Engineer: The target is a ChrR-like cupin domain-containing protein from Arcobacteraceae.

Target sequence: MQLANFNGIVSNLLDNITPVEITKGVSQYILWKNNDGKLTAIYKFEKNSKLPFLDEHNLFDEHIFVISGVFNDGNKKYKEGSFIINPKGTSHIPQSEEGCTILVTNE

Starting nanobody, with each chain numbered sequentially: EVQLLESGGGLVQPGGSLRLSCAASGFTVSSYKMSWVRQAPGKGPEWVSGINDGSGSAYYARSVEGRFTISRDNSKNTLYLQMNSLRAEDTAVYYCAKYPKKMSMNQLWKFDHRGQGTLVTVSS

Predicted structure:
């Protein structure tokens, strides 16, 4: 007899994830992704780091929670504890002068 | 019809150099963000380098920064990857990739086209 997996629980520990370094100072820790391209990830920005291209949200809304530091989207700065929804069709250039860690989900 | 054809791979000793080419047809290379992605045997794909549309400003994964240079020749509609100071861990099939007009840091792996790849083997 084989029991079905009823809950589909996925878990990860950040310390066990090898990051993808997009550029010097900008690291992506993928916690989960699906075949449609939706993502749950941690991004770490070192001091004075900046995404080297325009981040354009063409497929999904982007939800951001600022875990620590100050997230700068190129227009506005968001301190630790901020929650941001970037609707589909928006764009920005993620960066941080003092460094930050953010949680990102696609909806 | 969009096509990408990688070439220039081969066997090289550690410390050596290779230049990869990606001949593009069906679109203008300078109008889209392009990248090189590599896949070592038995491993998942690794993003290597990207070049922005328009300006052509370049960016690199930490593992290759200072050793690799991405570039394009718009008159030949061709993307290049100059690889210097090659190491055994650079052994992989290298693919060039075309992104849609709009690209997000959340979908680096959702390119709309890639080529068949060219094998680079770094071996003593």
């Amino acid at each position: 007899m084989q029991l079905a997996n009823f809950n589909g629980i996925v878990s990860n520990l950040l310390d066990n994830i090898t990051p993808v370094e997009i550029t010097k100072g900008v690291s992506q820790y993928i916690l989960w992704k699906n075949n449609d391209g939706k993502l749950t990830a941690i991004y770490k920005f070192e001091k004075n780091s900046k995404l080297p291209f325009l981040d354009e949200h063409n497929l999904f809304d982007e939800h951001i929670f600022v875990i620590s530091g100050v997230f700068n989207d190129g227009n506005k700065k968001y301190k630790e504890g901020s929650f941001i929804i970037n609707p589909k069709g928006t764009s920005h250039i993620p960066q941080s002068e003092e460094g930050c860690t953010i949680l990102v989900t696609n909806e | 019809e969009v096509q990408l054809l990688e070439s220039g791979g081969g066997l090289v000793q550690p410390g050596g150099s290779l230049r990869l080419s990606c001949a593009a047809s069906g679109f203008t290379v300078s109008s889209y963000k392009m990248s090189w992605v590599r896949q070592a045997p038995g491993k998942g794909p690794e993003w290597v380098s990207g070049i922005n549309d328009g300006s052509g400003s370049a960016y690199y994964a930490r593992s290759v920064e200072g050793r690799f240079t991405i570039s394009r020749d718009n008159s030949k509609n061709t993307l290049y990857l100059q690889m210097n100071s090659l190491r055994a861990e650079d052994t992989a099939v290298y693919y060039c990739a075309k992104y849609p007009k709009k690209m997000s840091m959340n979908q680096l792996w959702k390119f709309d086209h890639r080529g068949q790849g060219t094998l680079v083997t770094v071996s003593s």

Analyst: Every structure and outcome here comes from computed predictions, not from measurement.

Engineer: The first round is K33Y, in CDR1. Is the variant a stronger or weaker binder than the starting design?

Analyst: Far weaker, by prediction. The binder's Lys33 rests against target Phe53, while the tyrosine variant has no reliable pose, so contacts cannot explain the drop. The starting design remains the template, our best so far.

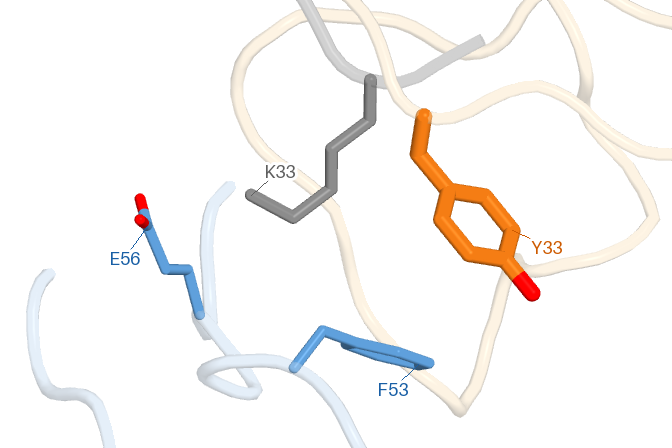
K33Y near target Phe53 and Glu56, with the old side chain gray, the new one orange and target residues blue. Here and below, any dashes link polar atoms that lie close in one sampled model; the text counts only contacts that most of the models share.

Engineer: Does N106F, in CDR3, disrupt association with the target?

Analyst: Yes, predicted association is severely disrupted. The binder's Asn106 touches target Leu39 and hydrogen-bonds to target Tyr43 and Glu62. With phenylalanine, the binder cannot be placed confidently, perhaps because the ring adds bulk and cannot make those bonds.

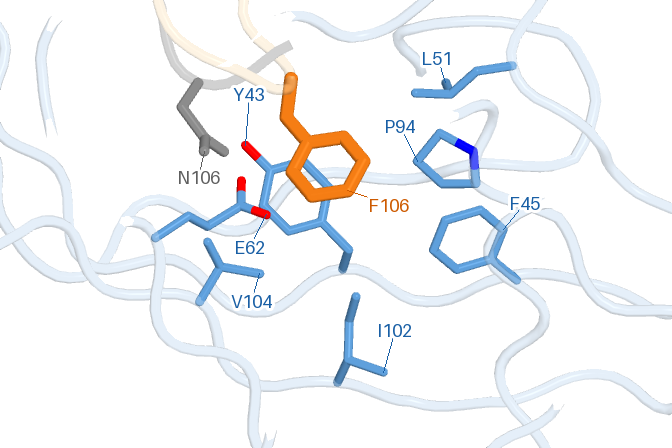
N106F among target Tyr43, Phe45, Glu62 and Val104.

Engineer: Is Y59K, in CDR2, predicted to be the better binder?

Analyst: No, predicted far worse. The binder's Tyr59 lies against target Pro52 and Phe53, and lysine leaves the pose uncertain. A flexible, charged chain is probably a poor substitute for a ring on that nonpolar surface.

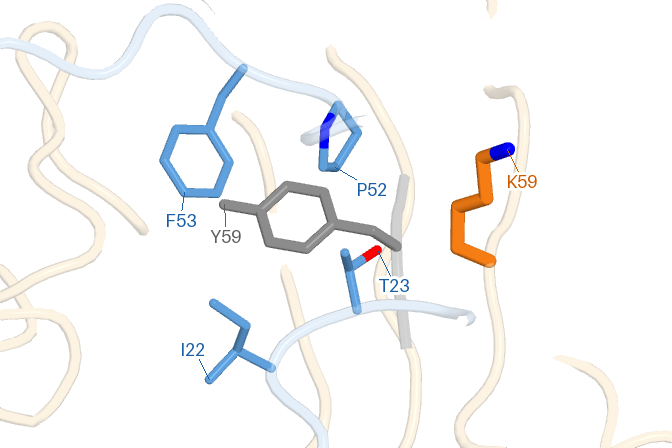
Y59K beside target Ile22, Thr23, Pro52 and Phe53.

Engineer: Does K110D, in CDR3, give a stronger or weaker binder than the template?

Analyst: Stronger, in the prediction. The binder's Lys110 only leans on target Gly37, whereas aspartate forms a salt bridge with the target's Lys33. Complementing that positive charge seems to outweigh the loss of binder Gln107's hydrogen bonds to the target's Gly37 backbone and Asn106. K110D joins the template.

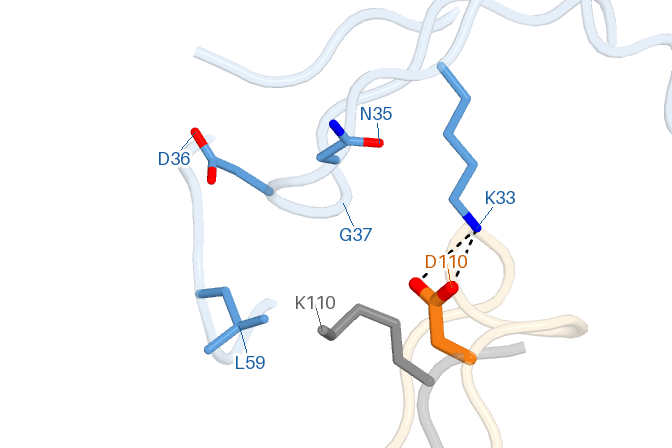
K110D with target Lys33, Asn35, Asp36 and Gly37.

Engineer: Does the CDR3 swap M105H disrupt association?

Analyst: Yes, it is predicted to disrupt it badly. The binder's Met105 nestles among target Tyr43, Leu51, Phe53, Asp55 and Pro94, while its backbone hydrogen-bonds to target Gln28, Tyr43 and Asp55. Histidine yields no trustworthy pose. This largely hydrophobic pocket may suit a pliable chain better than a rigid, polar ring.

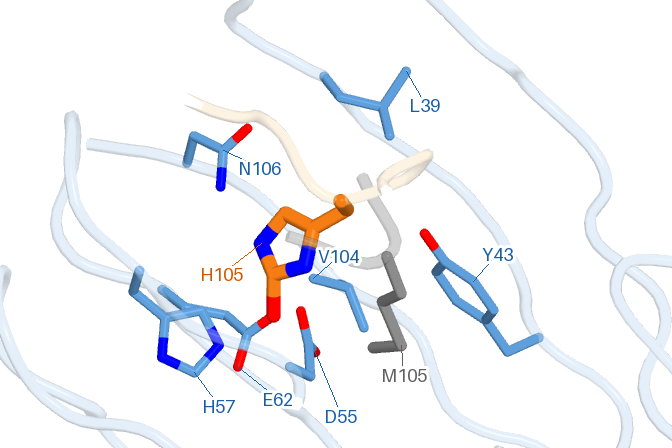
M105H among target Tyr43, Asp55, His57 and Glu62.

Engineer: Is W109H, also in CDR3, predicted to bind better?

Analyst: No, predicted worse. The binder's Trp109 only grazes target Val20, Gln28, Ile30 and Lys33, and histidine settles against Val20. Binder Trp47 gains contact with target Thr23, and binder Glu65 a salt bridge to target Lys24. However, binder Arg62 loses its packing and salt bridge with target Glu21, and binder Met105 its backbone bond to target Gln28. Tryptophan may help position the loop despite its light contacts.

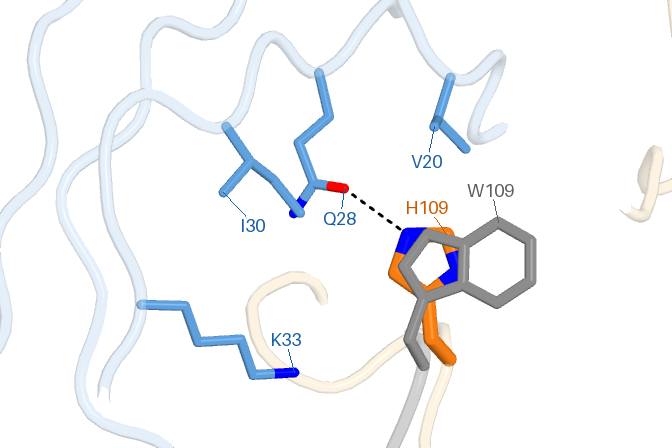
W109H near target Val20, Gln28, Ile30 and Lys33.

Engineer: Is the CDR3 variant S104Y stronger or weaker than the template?

Analyst: Its computed binding is far weaker. In this template, Ser104 just brushes target Phe53, Asp55 and Glu56. Tyrosine contacts the target's Asp55, Glu56, His57 and Glu62, and hydrogen-bonds to its Glu62 and Asn106. Meanwhile, the binder's own Asn106 loses its bond to target Glu62. The ring may be crowding a neighbor out of a useful interaction, so extra contacts need not help.

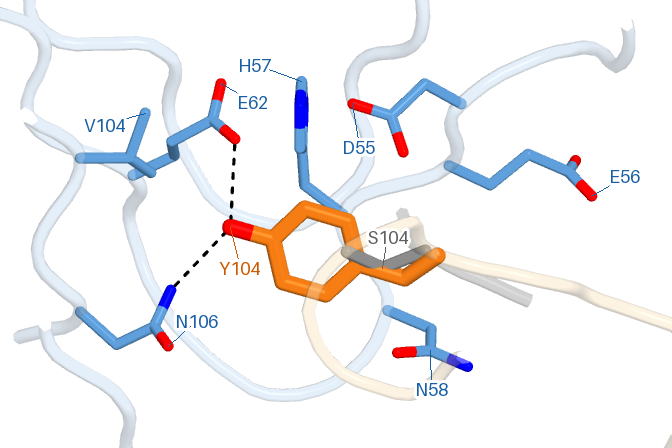
S104Y with target Asp55, Glu56, His57, Glu62 and Asn106.

Engineer: Does Y59R disrupt association?

Analyst: Yes, modelled association suffers greatly. Where tyrosine covers target Pro52 and Phe53, arginine lies along target Ile22 and Thr23, bonding to the Ile22 backbone. Binder Trp47 gains contact with target Val20 and Glu21, and binder Leu108 with Val20. But binder Met105 loses its contact with target Phe53 and its bond to target Gln28. The new contacts apparently cannot replace those around Phe53.

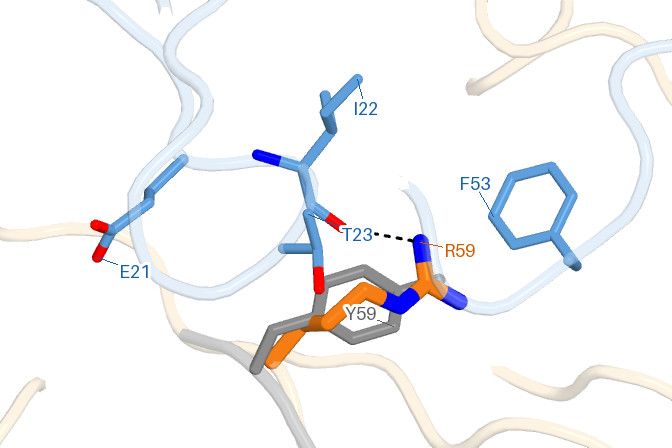
Y59R, with the old binder laid onto the new pose, near target Glu21, Ile22, Thr23 and Phe53.

Engineer: Is N106Q predicted to be the better binder?

Analyst: Yes, predicted better. The binder's Asn106 touches target Leu39 and bonds to target Tyr43 and Glu62. Glutamine gives up Glu62 but keeps the Tyr43 bond, adds hydrogen bonds to the target's Leu39 backbone and Asn106, and fits against its Leu39, Tyr43, Val104 and Asn106. Binder Tyr59 also gains contact with target Ile22, and binder Met105 with target Val104. The extra methylene plausibly lets the amide reach new partners without the bulk of a ring. The template now carries K110D and N106Q.

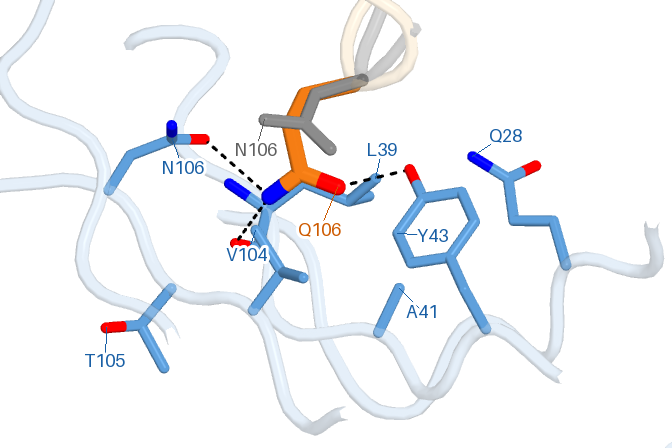
N106Q among the target's Leu39, Tyr43, Val104 and Asn106.

Engineer: Does M103P, in CDR3, make the binder stronger or weaker?

Analyst: Much weaker, as predicted against the template. Like methionine, proline touches target Phe53 and shares a backbone hydrogen bond with target Glu56, so local contacts do not explain the result. Elsewhere, binder Lys102 and Gln107 gain hydrogen bonds, while binder Tyr59, Arg62 and Met105 lose packing against target Ile22, Glu21 and Val104, respectively. Proline's restricted backbone might strain the loop.

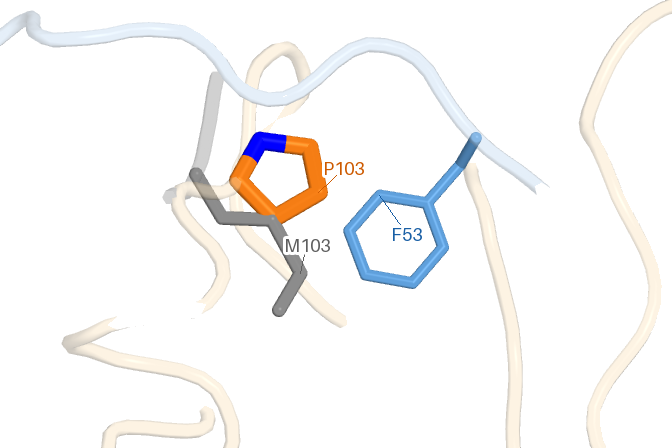
M103P beside target Phe53.

Engineer: On the updated template, does Y59K disrupt association?

Analyst: Yes, severe disruption is expected here too. Tyrosine now contacts target Ile22, Pro52 and Phe53, but lysine scarcely reaches Pro52. The binder's Lys33 also leaves target Phe53, its Asn52 loses the bond to the target's Pro52 backbone, and its Arg62 loses the salt bridge to target Glu21. Gains at binder Gln107 and Leu108 do not appear to compensate. The ring may support the contacts around it.

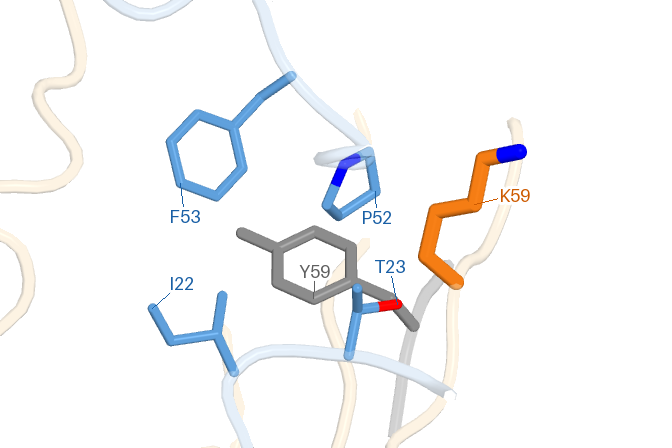
Y59K near target Ile22, Thr23, Pro52 and Phe53.

Engineer: Is Y59S predicted to bind better?

Analyst: No, predicted far worse. Serine gives up tyrosine's packing and makes no lasting contact with the target. Binder Gln107 and Leu108 again gain contacts, but binder Met105 loses target Gln28 and Phe53, and binder Arg62 its packing against target Glu21. Since a small neutral residue fares badly, as lysine and arginine do, the missing tyrosine ring is a likelier cause than added charge.

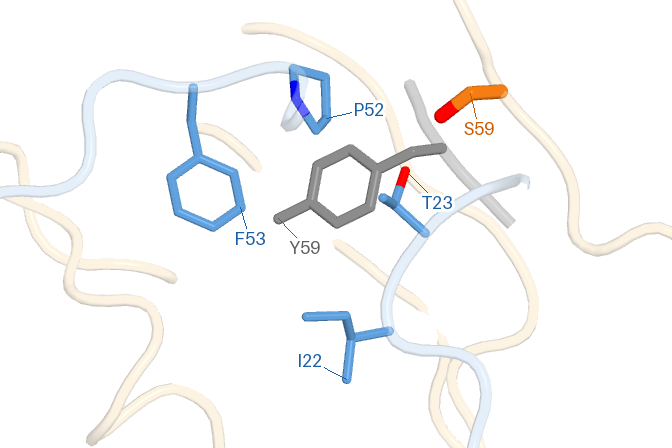
Y59S with target Ile22, Thr23, Pro52 and Phe53.

Engineer: Is M105Y a stronger or weaker binder than the template?

Analyst: Far weaker, according to the prediction. Methionine sits in its pocket, which now includes target Val104, whereas the tyrosine variant finds no dependable placement. Together with histidine, this suggests that rigid rings fit poorly here.

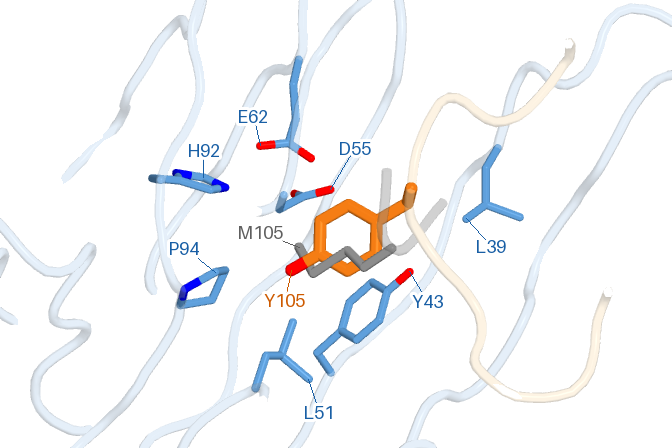
M105Y among target Tyr43, Leu51, Asp55 and Pro94.

Engineer: Does D110L disrupt association?

Analyst: Yes, computed association is disrupted. Leucine trades aspartate's salt bridge with target Lys33 for contact with target Gly37. Binder Ser104 gains a bond to target Asp55, but binder Tyr59 and Trp109 lose their packing against target Ile22 and Val20, respectively. Aspartate thus beats both a positive and a neutral residue, which suggests that the negative charge itself helps. It stays in the template.

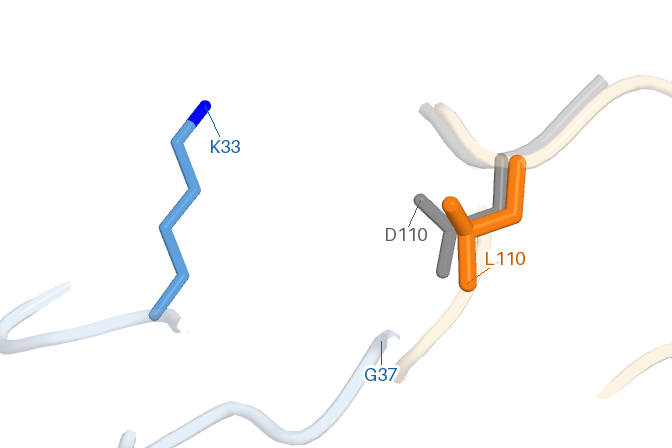
D110L beside target Lys33 and Gly37.

Engineer: Is L108F, in CDR3, predicted to be the better binder?

Analyst: Yes, predicted better. In this template, Leu108 only skims target Val20, Ile22 and Gln28. Phenylalanine presses against target Ile22 and Phe53, probably filling the nonpolar space more fully. The binder's Trp47 gains contact with target Thr23, its Glu65 a salt bridge to target Lys24, and its Ser104 a bond to target Asp55. Binder Tyr59 and Arg62 lose packing against target Ile22 and Glu21, and binder Met105 its bond to target Gln28. L108F joins the template.

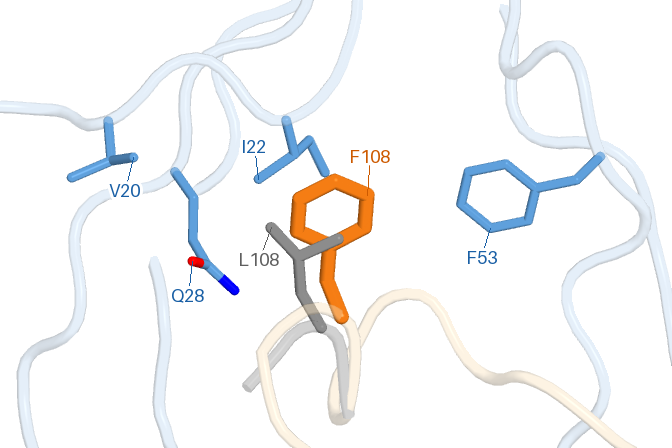
L108F with target Val20, Ile22, Gln28 and Phe53.

Engineer: Is Q106Y stronger or weaker than that template?

Analyst: Its predicted binding is far weaker. Glutamine's hydrogen bonds to the target's Leu39, Tyr43 and Asn106 vanish, and tyrosine keeps only a contact with Leu39. The binder shifts on the target, and its Ser104 and Trp109 lose their bonds to target Asp55 and Gln28. As with phenylalanine at this position, a bulky ring seems unable to replace an amide.

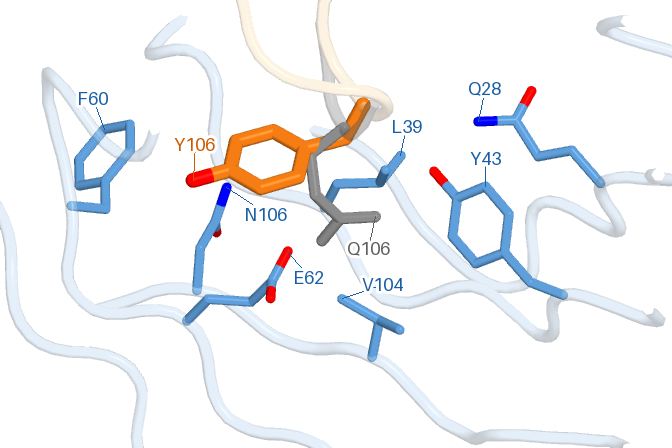
Q106Y among the target's Leu39, Tyr43, Val104 and Asn106.

Engineer: Which design is best overall?

Analyst: The one carrying K110D, N106Q and L108F. It is predicted to bind far better than the starting design, and its interface is modelled with confidence.

Final sequence: EVQLLESGGGLVQPGGSLRLSCAASGFTVSSYKMSWVRQAPGKGPEWVSGINDGSGSAYYARSVEGRFTISRDNSKNTLYLQMNSLRAEDTAVYYCAKYPKKMSMQQFWDFDHRGQGTLVTVSS

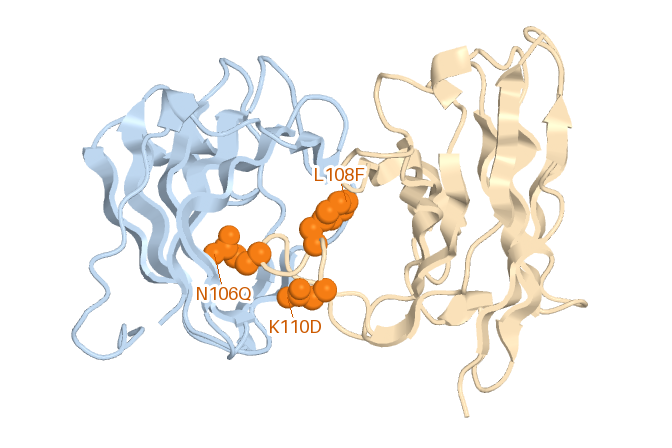
The whole final complex, with the target pale blue, the binder pale orange and the side chains that differ from the start as orange spheres.

Engineer: What does this target want from a binder?

Analyst: The predictions favor an interface carried mainly by CDR3. They prefer flexible methionine at binder position 105, against target Tyr43, Leu51 and Pro94, and glutamine at 106, whose amide reaches the target's Leu39, Tyr43 and Asn106. They also favor phenylalanine at 108, against target Ile22 and Phe53, and an acidic side chain at 110, facing target Lys33. In CDR2, they favor keeping Tyr59 over target Pro52 and Phe53.

On the binder, they disfavor the rings tried at 33, 104, 105 and 106, proline at 103, histidine in place of Trp109, and small or positively charged replacements for Tyr59. A new aromatic ring is favored only at 108, where it meets a nonpolar patch that the template's leucine hardly reaches.